Mutating a minibinder against a LuxR family regulator

The target is a two-component transcriptional regulator of the LuxR family, from Burkholderiales.

Target sequence: MSLSPFSRLHPACYALVVDDHPLVAQGMADFLGLHAAVAETRHAFDATSALRIVAAHGPPMLALVDFWLAEGASTSFIASLVAMSPGTRVLVTSADPHPAIALKARASGAHGFVHKGDPPETYHAAVTSVLRGQVWFDANATVLPSRSSAGCMAPREIRLAPADIGLTPRQGEILALVLDGLPNKPIASSLHLSEHTVKEHLTAILQKLEARNRVELIAKLRGVRIDGA

Starting binder: SVERLEEELRIAREFFAAVFERAPDPEEGVEYALRMVGRVREAMERAPEGERELYAVAHEQLEGIFDELLEARRRARRQ

Computed backbone of the complex, before any changes:
């Protein structure tokens, strides 16, 4: 007699959608159900309900998670899910065009990001890719493509710790001052460094954030606040 | 916020319509369309008063798009 305990935590063939808009959550779950690799879908409207589903049914093979939930950014939920179930693939979505969203999603452990305005072919390709163990982060996430940010009066603030983006605390301090608009000489004075040292750190920051120059870096991180590690 | 809901409903409607239009299996596309019209109707019925009209507009627009898709497929079969 072989017992198949339903409580075994193996990635089942279900995908979980988490979005605080019921129509979006249900419609995306139905769409994922059309994917050949997805036998079953479930949806939740908040992180608490999502965790109840995981507790009851085991971790999903794929989670499609809205970045902004009613209770705030989904970053803690994403990190918890990835830590709890390393085999679960996490794809983040957002209607928010800010490029730092994808960076924060990646730092939280997500395996890919797709904008809610992207066509279904892009979603399908992203799902296929992450289920194969690949990552899906648009190369344009390192280049500012936002055409809808003009006239934004009060965008949601996105906070990044230096470690979230692979920076040392010192590099985080330098980046924060760059985003405040300070040139290298005042940055050097403020941090008691030589201008040469600031330039070397800035070069490393540019490389890590895949920005070609200071202007691109500032544009990419518009509206981002750098927190202490 | 009402503005945020409007934008997200617009994006969702466009995505759902694209799924209907581009489904590689026509029967799966029709089944998806019928399911999504039903889900939008259910959301409208449960929505708070201040949000109900937004869902009703989305429902009417989505239903119109699906009707056009189904009619176009009917015409294609007759050829």
């Amino acid at each position: 007699m072989s017992l198949s305990p339903f409580s075994r935590l193996h990635p089942a063939c279900y995908a979980l959608v988490v979005d605080d808009h019921p129509l979006v959550a249900q419609g995306m779950a139905d769409f994922l159900g059309l994917h050949a690799a997805v036998a079953e879908t479930r949806h939740a409207f908040d992180a608490t309900s999502a965790l109840r589903i995981v507790a009851a049914h085991g971790p999903p093979m794929l989670a499609l998670v809205d970045f902004w939930l009613a209770e705030g950014a989904s970053t803690s939920f994403i990190a918890s899910l990835v830590a709890m179930s390393p085999g679960t693939r996490v794809l983040v979505t957002s209607a928010d065009p800010h490029p730092a969203i994808a960076l924060k999603a990646r730092a939280s452990g997500a395996h890919g990001f797709v904008h809610k305005g992207d066509p279904p072919e892009t979603y399908h390709a992203a799902v296929t890719s992450v289920l194969r163990g690949q990552v899906w982060f648009d190369a344009n996430a390192t280049v500012l493509p936002s055409r809808s940010s003009a006239g934004c009066m009060a965008p949601r603030e996105i906070r990044l710790a230096p470690a979230d983006i692979g920076l040392t605390p010192r590099q985080g301090e330098i980046l924060a001052l760059v985003l405040d608009g300070l040139p290298n000489k005042p940055i050097a004075s403020s941090l008691h460094l030589s201008e040469h040292t600031v330039k070397e750190h800035l070069t490393a920051i540019l490389q890590k954030l895949e920005a070609r120059n200071r202007v691109e870096l500032i544009a990419k991180l518009r509206g981002v606040r750098i927190d202490g590690a | 916020s009402v503005e945020r809901l409007e934008e997200e409903l617009r994006i969702a409607r466009e995505f759902f319509a694209a799924v209907f239009e581009r489904a590689p299996d026509p029967e799966e596309g029709v089944e998806y369309a019928l399911r999504m019209v039903g889900r939008v109707r259910e959301a409208m019925e449960r929505a708070p008063e201040g949000e109900r009209e937004l869902y009703a507009v989305a429902h009417e627009q989505l239903e119109g798009i699906f009707d056009e898709l189904l009619e176009a497929r009917r015409r294609a079969r007759r050829q």

All structures and binding effects here are predictions rather than measurements, and they may be mistaken.

What happens when the binder's first helix takes Arg4 to Leu and Val19 to Trp? Arg4 sits near the target's like-charged Arg156, and Val19 rests against target Phe31 and Pro120. In silico, the variant greatly underperforms the parent sequence, meaning the best design so far. No reliable binding pose emerges. Tryptophan may be too bulky here, but either mutation could be responsible.

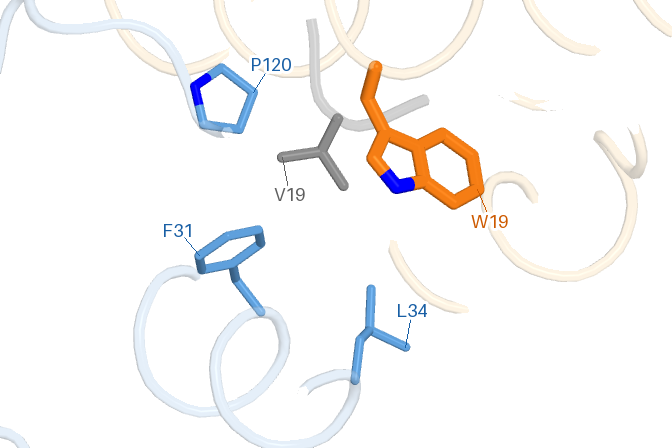
Val19 to Trp, overlaid on the parent's pose, with the old side chain gray, the new one orange, and target Phe31, Leu34 and Pro120 blue. The close-ups each come from a single predicted structure, whose polar contacts are dashed; the text counts only contacts that most of the models share.

What about Leu5 to Met, where the binder only grazes target His21? This variant underperforms in silico. The methionine makes no consistent contact with the target, and so small a change in contacts does little to explain the result.

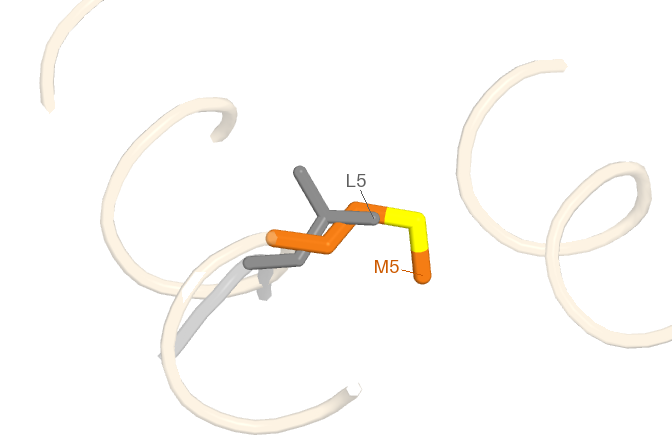
Leu5 to Met, with the parent overlaid on the new pose and no target residue near enough to show.

How does the binder respond to Arg22 to Asn with Glu28 to Tyr? Arg22 forms a salt bridge with target Glu121, while Glu28, on the second helix, touches target Leu34. The pair underperforms by a wide margin in silico. Tyr28 still meets Leu34, but the short, neutral Asn22 hardly reaches Glu121. Losing the bridge may contribute, though neither mutation is tested alone.

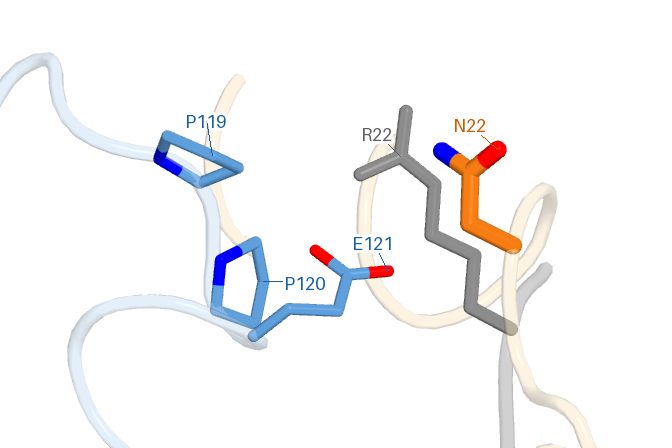
Arg22 to Asn beside target Pro119, Pro120 and Glu121.

What does Arg4 to Trp do by itself, replacing the binder's positive charge near target Arg156? It heavily underperforms in silico, and the binder has no dependable placement. Removing a possible repulsion apparently does not make up for putting a large hydrophobic ring in these polar surroundings.

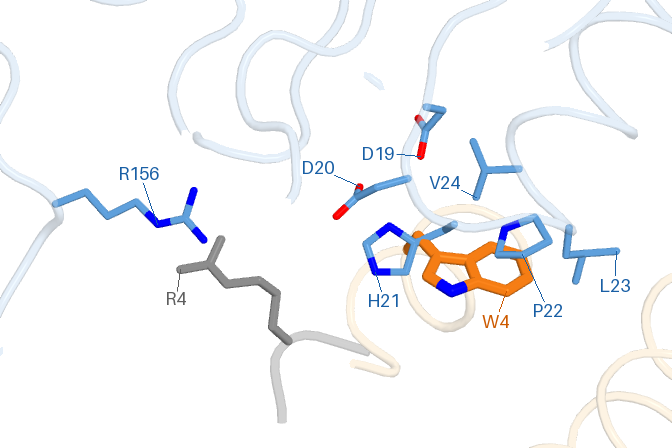
Arg4 to Trp, overlaid on the parent's pose, near target Asp20, His21 and Arg156.

And Phe15 to Val? This first-helix ring lies among target Met28, Phe31, Pro119, Pro120 and Tyr123. In silico the variant underperforms severely, with no convincing pose. Valine is also hydrophobic, but probably too short to fill this broad nonpolar patch.

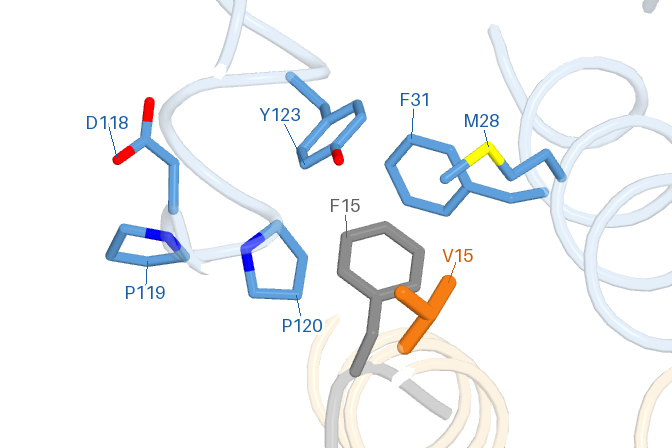
Phe15 to Val among target Met28, Phe31, Pro120 and Tyr123.

What comes of Ala12 to Phe, one helical turn away, where the binder just brushes target Val24? The variant outperforms in silico and becomes the parent sequence. Phe12 lies against target Leu23, and the pose shifts, bringing binder Glu14, Phe15 and Ala18 onto target Pro120, Gly27 and Phe31, respectively. The ring likely covers nonpolar surface that alanine cannot reach, and the repositioning may help too.

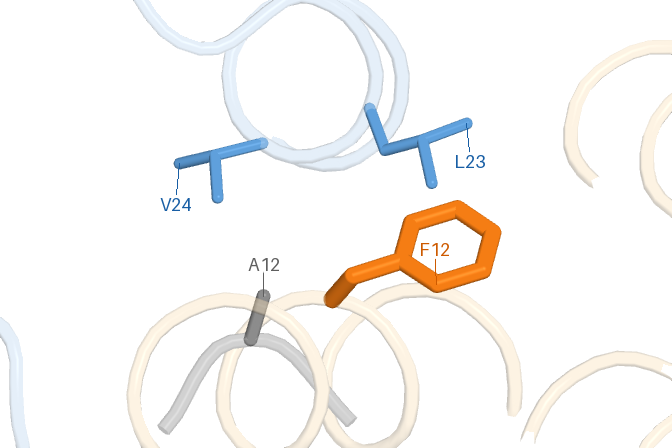
Ala12 to Phe next to target Leu23 and Val24.

How does Tyr32 to Arg fare on the binder's second helix? The tyrosine touches target Asp30 and hydrogen bonds to it. Arginine outperforms it in silico and is carried forward alongside Phe12. Arg32 hydrogen bonds to the backbone of Asp30 and extends over target Gly33 and Leu34. Its long, flexible chain seems to suit this stretch of helix, offering both packing and a polar tip.

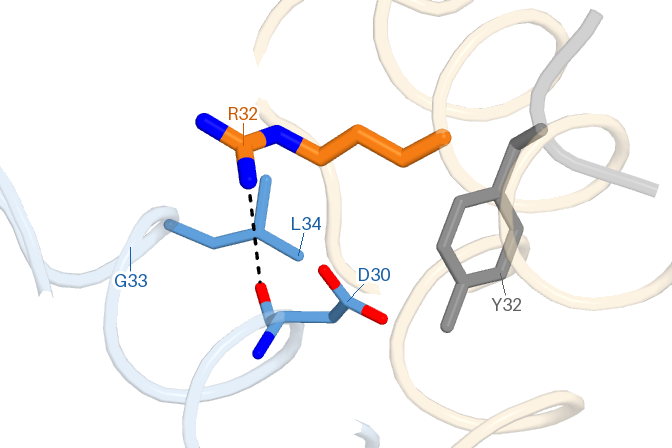
Tyr32 to Arg with target Asp30, Gly33 and Leu34.

What follows from Met36 to Tyr, where the binder lies across target Gly27 and Asp30? The variant underperforms sharply in silico. Tyr36 hydrogen bonds to Asp30 but leaves Gly27, and binder Ala23 loses touch with target Leu34. Glycine lets helices approach closely, and flexible methionine may fit that narrow space better than a rigid ring.

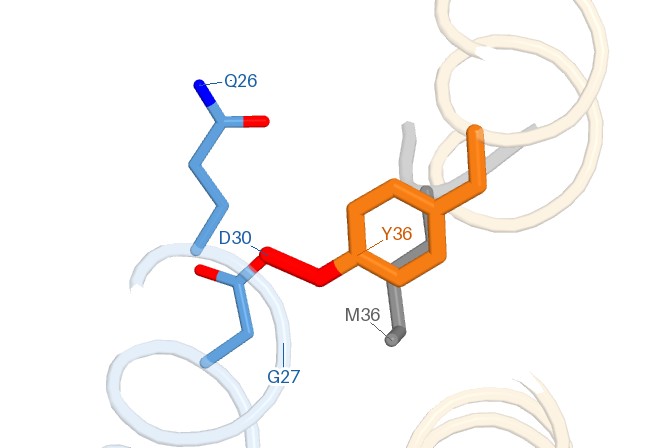
Met36 to Tyr near target Gln26, Gly27 and Asp30.

What if Met36 to Tyr comes with Arg4 to Gln? In the current parent sequence, Met36 covers target Gly27 and Asp30, while Arg4 forms a salt bridge with target Asp20 and hydrogen bonds to its backbone and to neighboring His21. This combination also greatly underperforms in silico. Gln4 now touches target Met153, and Tyr36 moves to target Pro22 and Leu23. Since the tyrosine is costly alone, glutamine's share is unclear.

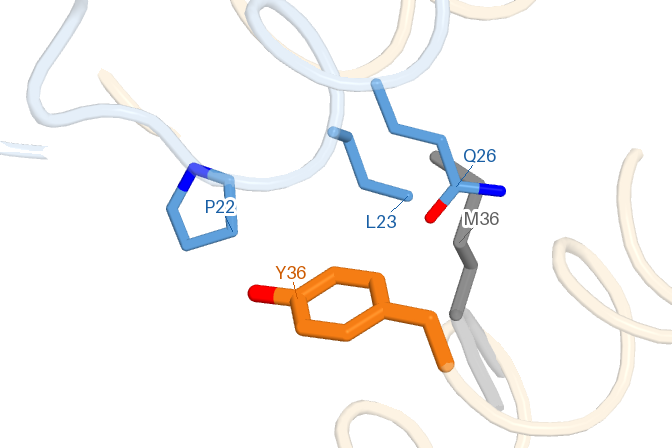
Met36 to Tyr, with the parent overlaid on the new pose, near target Pro22, Leu23 and Gln26.

What is the effect of Arg39 to Ile? This binder arginine leans on target Gln26 and forms a salt bridge with target Asp30. In silico, the mutation underperforms. Ile39 keeps the Gln26 contact but cannot pair with a charge, and binder Val40 and Ala43 come away from target Leu23. Binder Arg32 and Arg35 bridge to Asp30 instead, apparently without making up the loss.

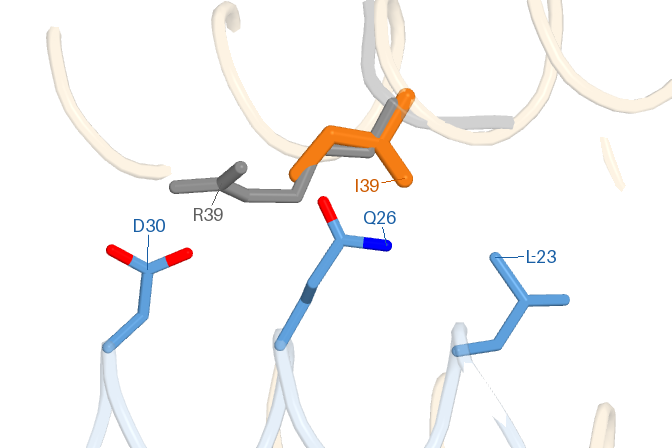
Arg39 to Ile alongside target Leu23, Gln26 and Asp30.

Does Phe12 to Tyr matter, adding a hydroxyl to the binder's ring on target Leu23 and Gly27? The variant roughly matches the parent sequence in silico, and Phe12 stays. Tyrosine touches the same residues, suggesting that the shared ring does the work.

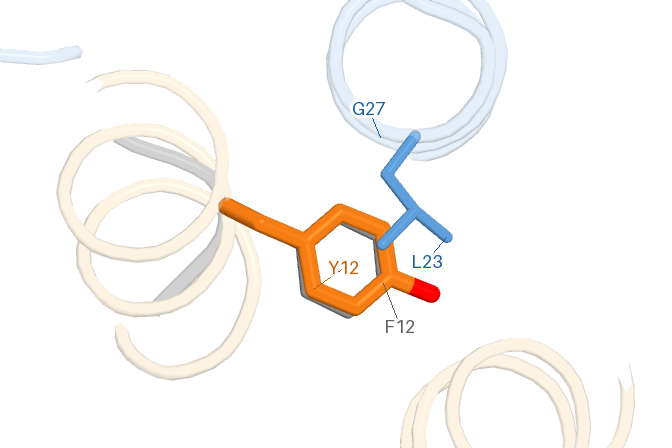
Phe12 to Tyr, with the parent overlaid on the new pose, at target Leu23 and Gly27.

How about Glu8 to Ile together with Phe12 to Trp? Binder Glu8 touches target His21, Leu23 and Val24 and hydrogen bonds to the Leu23 backbone, while Phe12 covers Leu23 and Gly27. The variant underperforms badly in silico. Both replacements keep those neighbors, but isoleucine cannot form the hydrogen bond, and binder Arg4 loses His21. Crowding by the branched isoleucine or the larger ring is plausible.

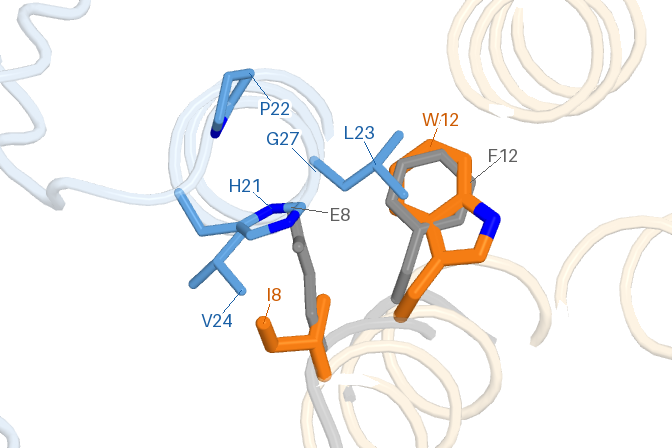
Glu8 to Ile and Phe12 to Trp by target His21, Leu23, Val24 and Gly27.

What do Arg4 to Ser and Glu8 to Phe do together? The binder's arginine engages target Asp20 and His21, and its glutamate meets target His21, Leu23 and Val24. In silico, this variant underperforms by a large margin. Ser4 has no lasting target contact, and Phe8 touches His21 and Val24 but not Leu23. The missing salt bridge, the added bulk or both could be at fault.

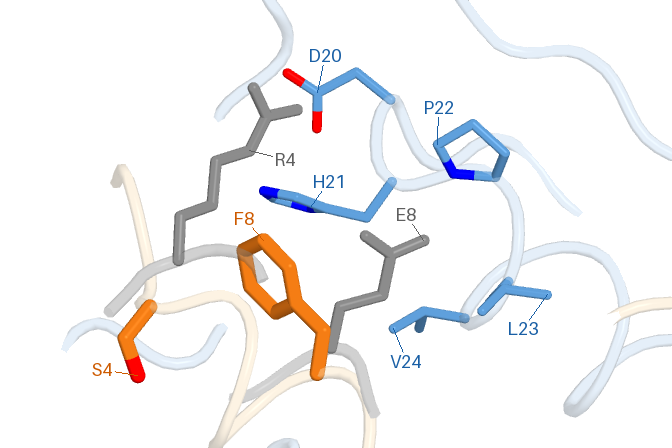
Arg4 to Ser and Glu8 to Phe near target Asp20, His21, Leu23 and Val24.

Where does Phe15 to Pro lead? The binder's ring now contacts target Gly27, Met28, Phe31, Pro120 and Tyr123. Proline drastically underperforms in silico, leaving the pose uncertain. As with valine, the likely cause is lost aromatic packing, and proline may also distort the helix.

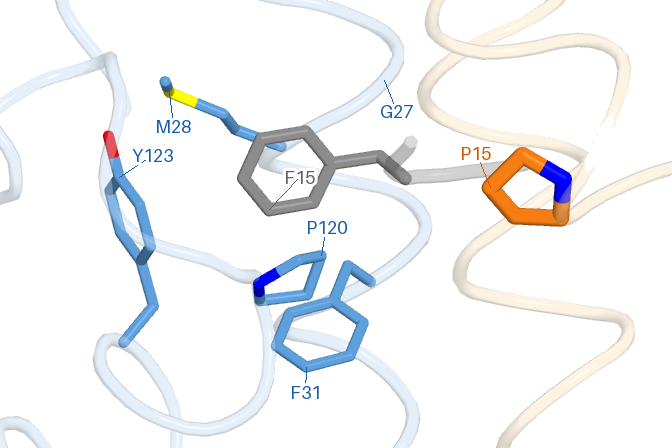
Phe15 to Pro, overlaid on the parent's pose, among target Gly27, Met28, Phe31, Pro120 and Tyr123.

What about Glu8 to Ala with Ala17 to Val? Binder Glu8 sits against target His21, Leu23 and Val24, whereas Ala17 has no regular target contact. The pair outperforms in silico, and both mutations join the parent sequence. Ala8 touches only His21, Val17 stays off the interface, and binder Arg4 loses His21, so the contacts do not explain the gain. Alanine may favor the helix or remove a charge that is costly to bury, but its effect cannot be separated from valine's.

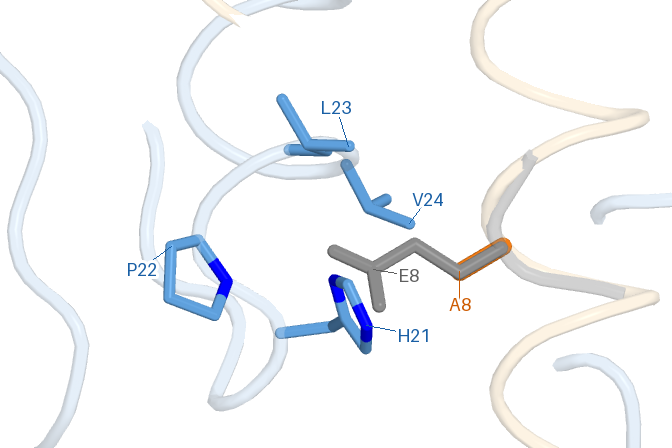
Glu8 to Ala beside target His21, Pro22, Leu23 and Val24.

How does Met36 to Tyr behave in this new background, where the binder's methionine still spans target Gly27 and Asp30? It again strongly underperforms in silico. Tyr36 keeps both contacts and hydrogen bonds to the Gly27 backbone, yet binder Phe15, Val19 and Ala23 lose target Gly27, Asp30 and Leu34, respectively. The ring may prop the helices apart.

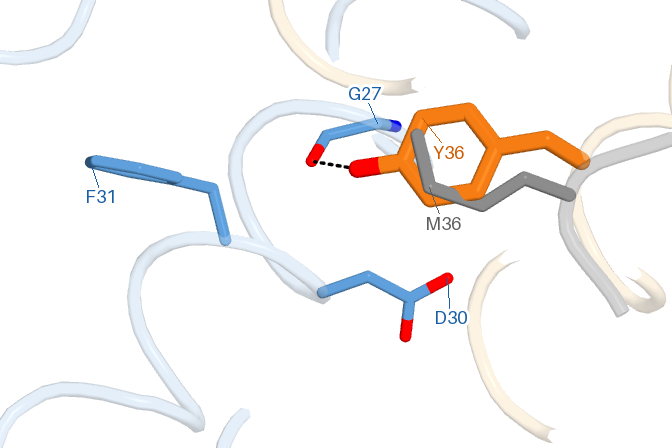
Met36 to Tyr against target Gly27, Asp30 and Phe31.

The best design combines Glu8 to Ala, Ala12 to Phe, Ala17 to Val and Tyr32 to Arg. It far outperforms the starting binder in silico, and its interface is predicted with confidence.

Final binder: SVERLEEALRIFREFFVAVFERAPDPEEGVERALRMVGRVREAMERAPEGERELYAVAHEQLEGIFDELLEARRRARRQ

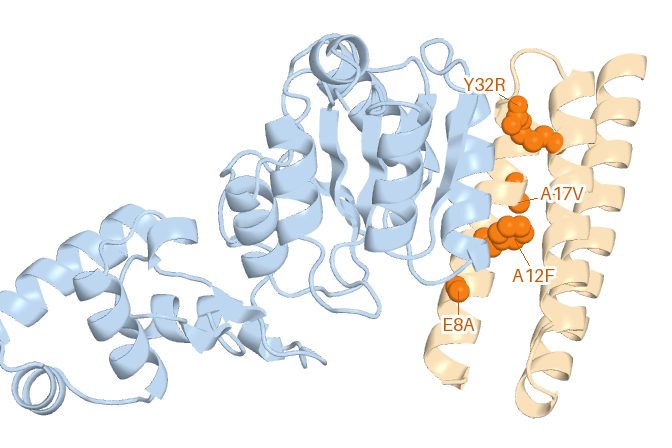
The final complex, with the target pale blue, the binder pale orange and the mutated side chains as orange spheres.

Against this target, the predictions favor an aromatic center on the binder's first helix. Phe15 fills the patch around target Met28, Phe31, Pro120 and Tyr123, and Phe or Tyr at position 12 covers target Leu23 and Gly27. On the second helix they favor long, flexible side chains: Met36 over target Gly27, Arg32 along target Asp30 and Leu34, and Arg39 paired with Asp30. Near the target's Asp20 and His21, they favor binder Arg4 and a small residue at position 8, although Ala8 is only tested together with Val17.

The changes to avoid in the binder are shrinking Phe15, putting tyrosine at 36 or tryptophan at 4 and, less severely, isoleucine at 39 or methionine at 5. Bulky hydrophobic residues at 8 also look unfavorable, though that evidence comes only from paired mutations.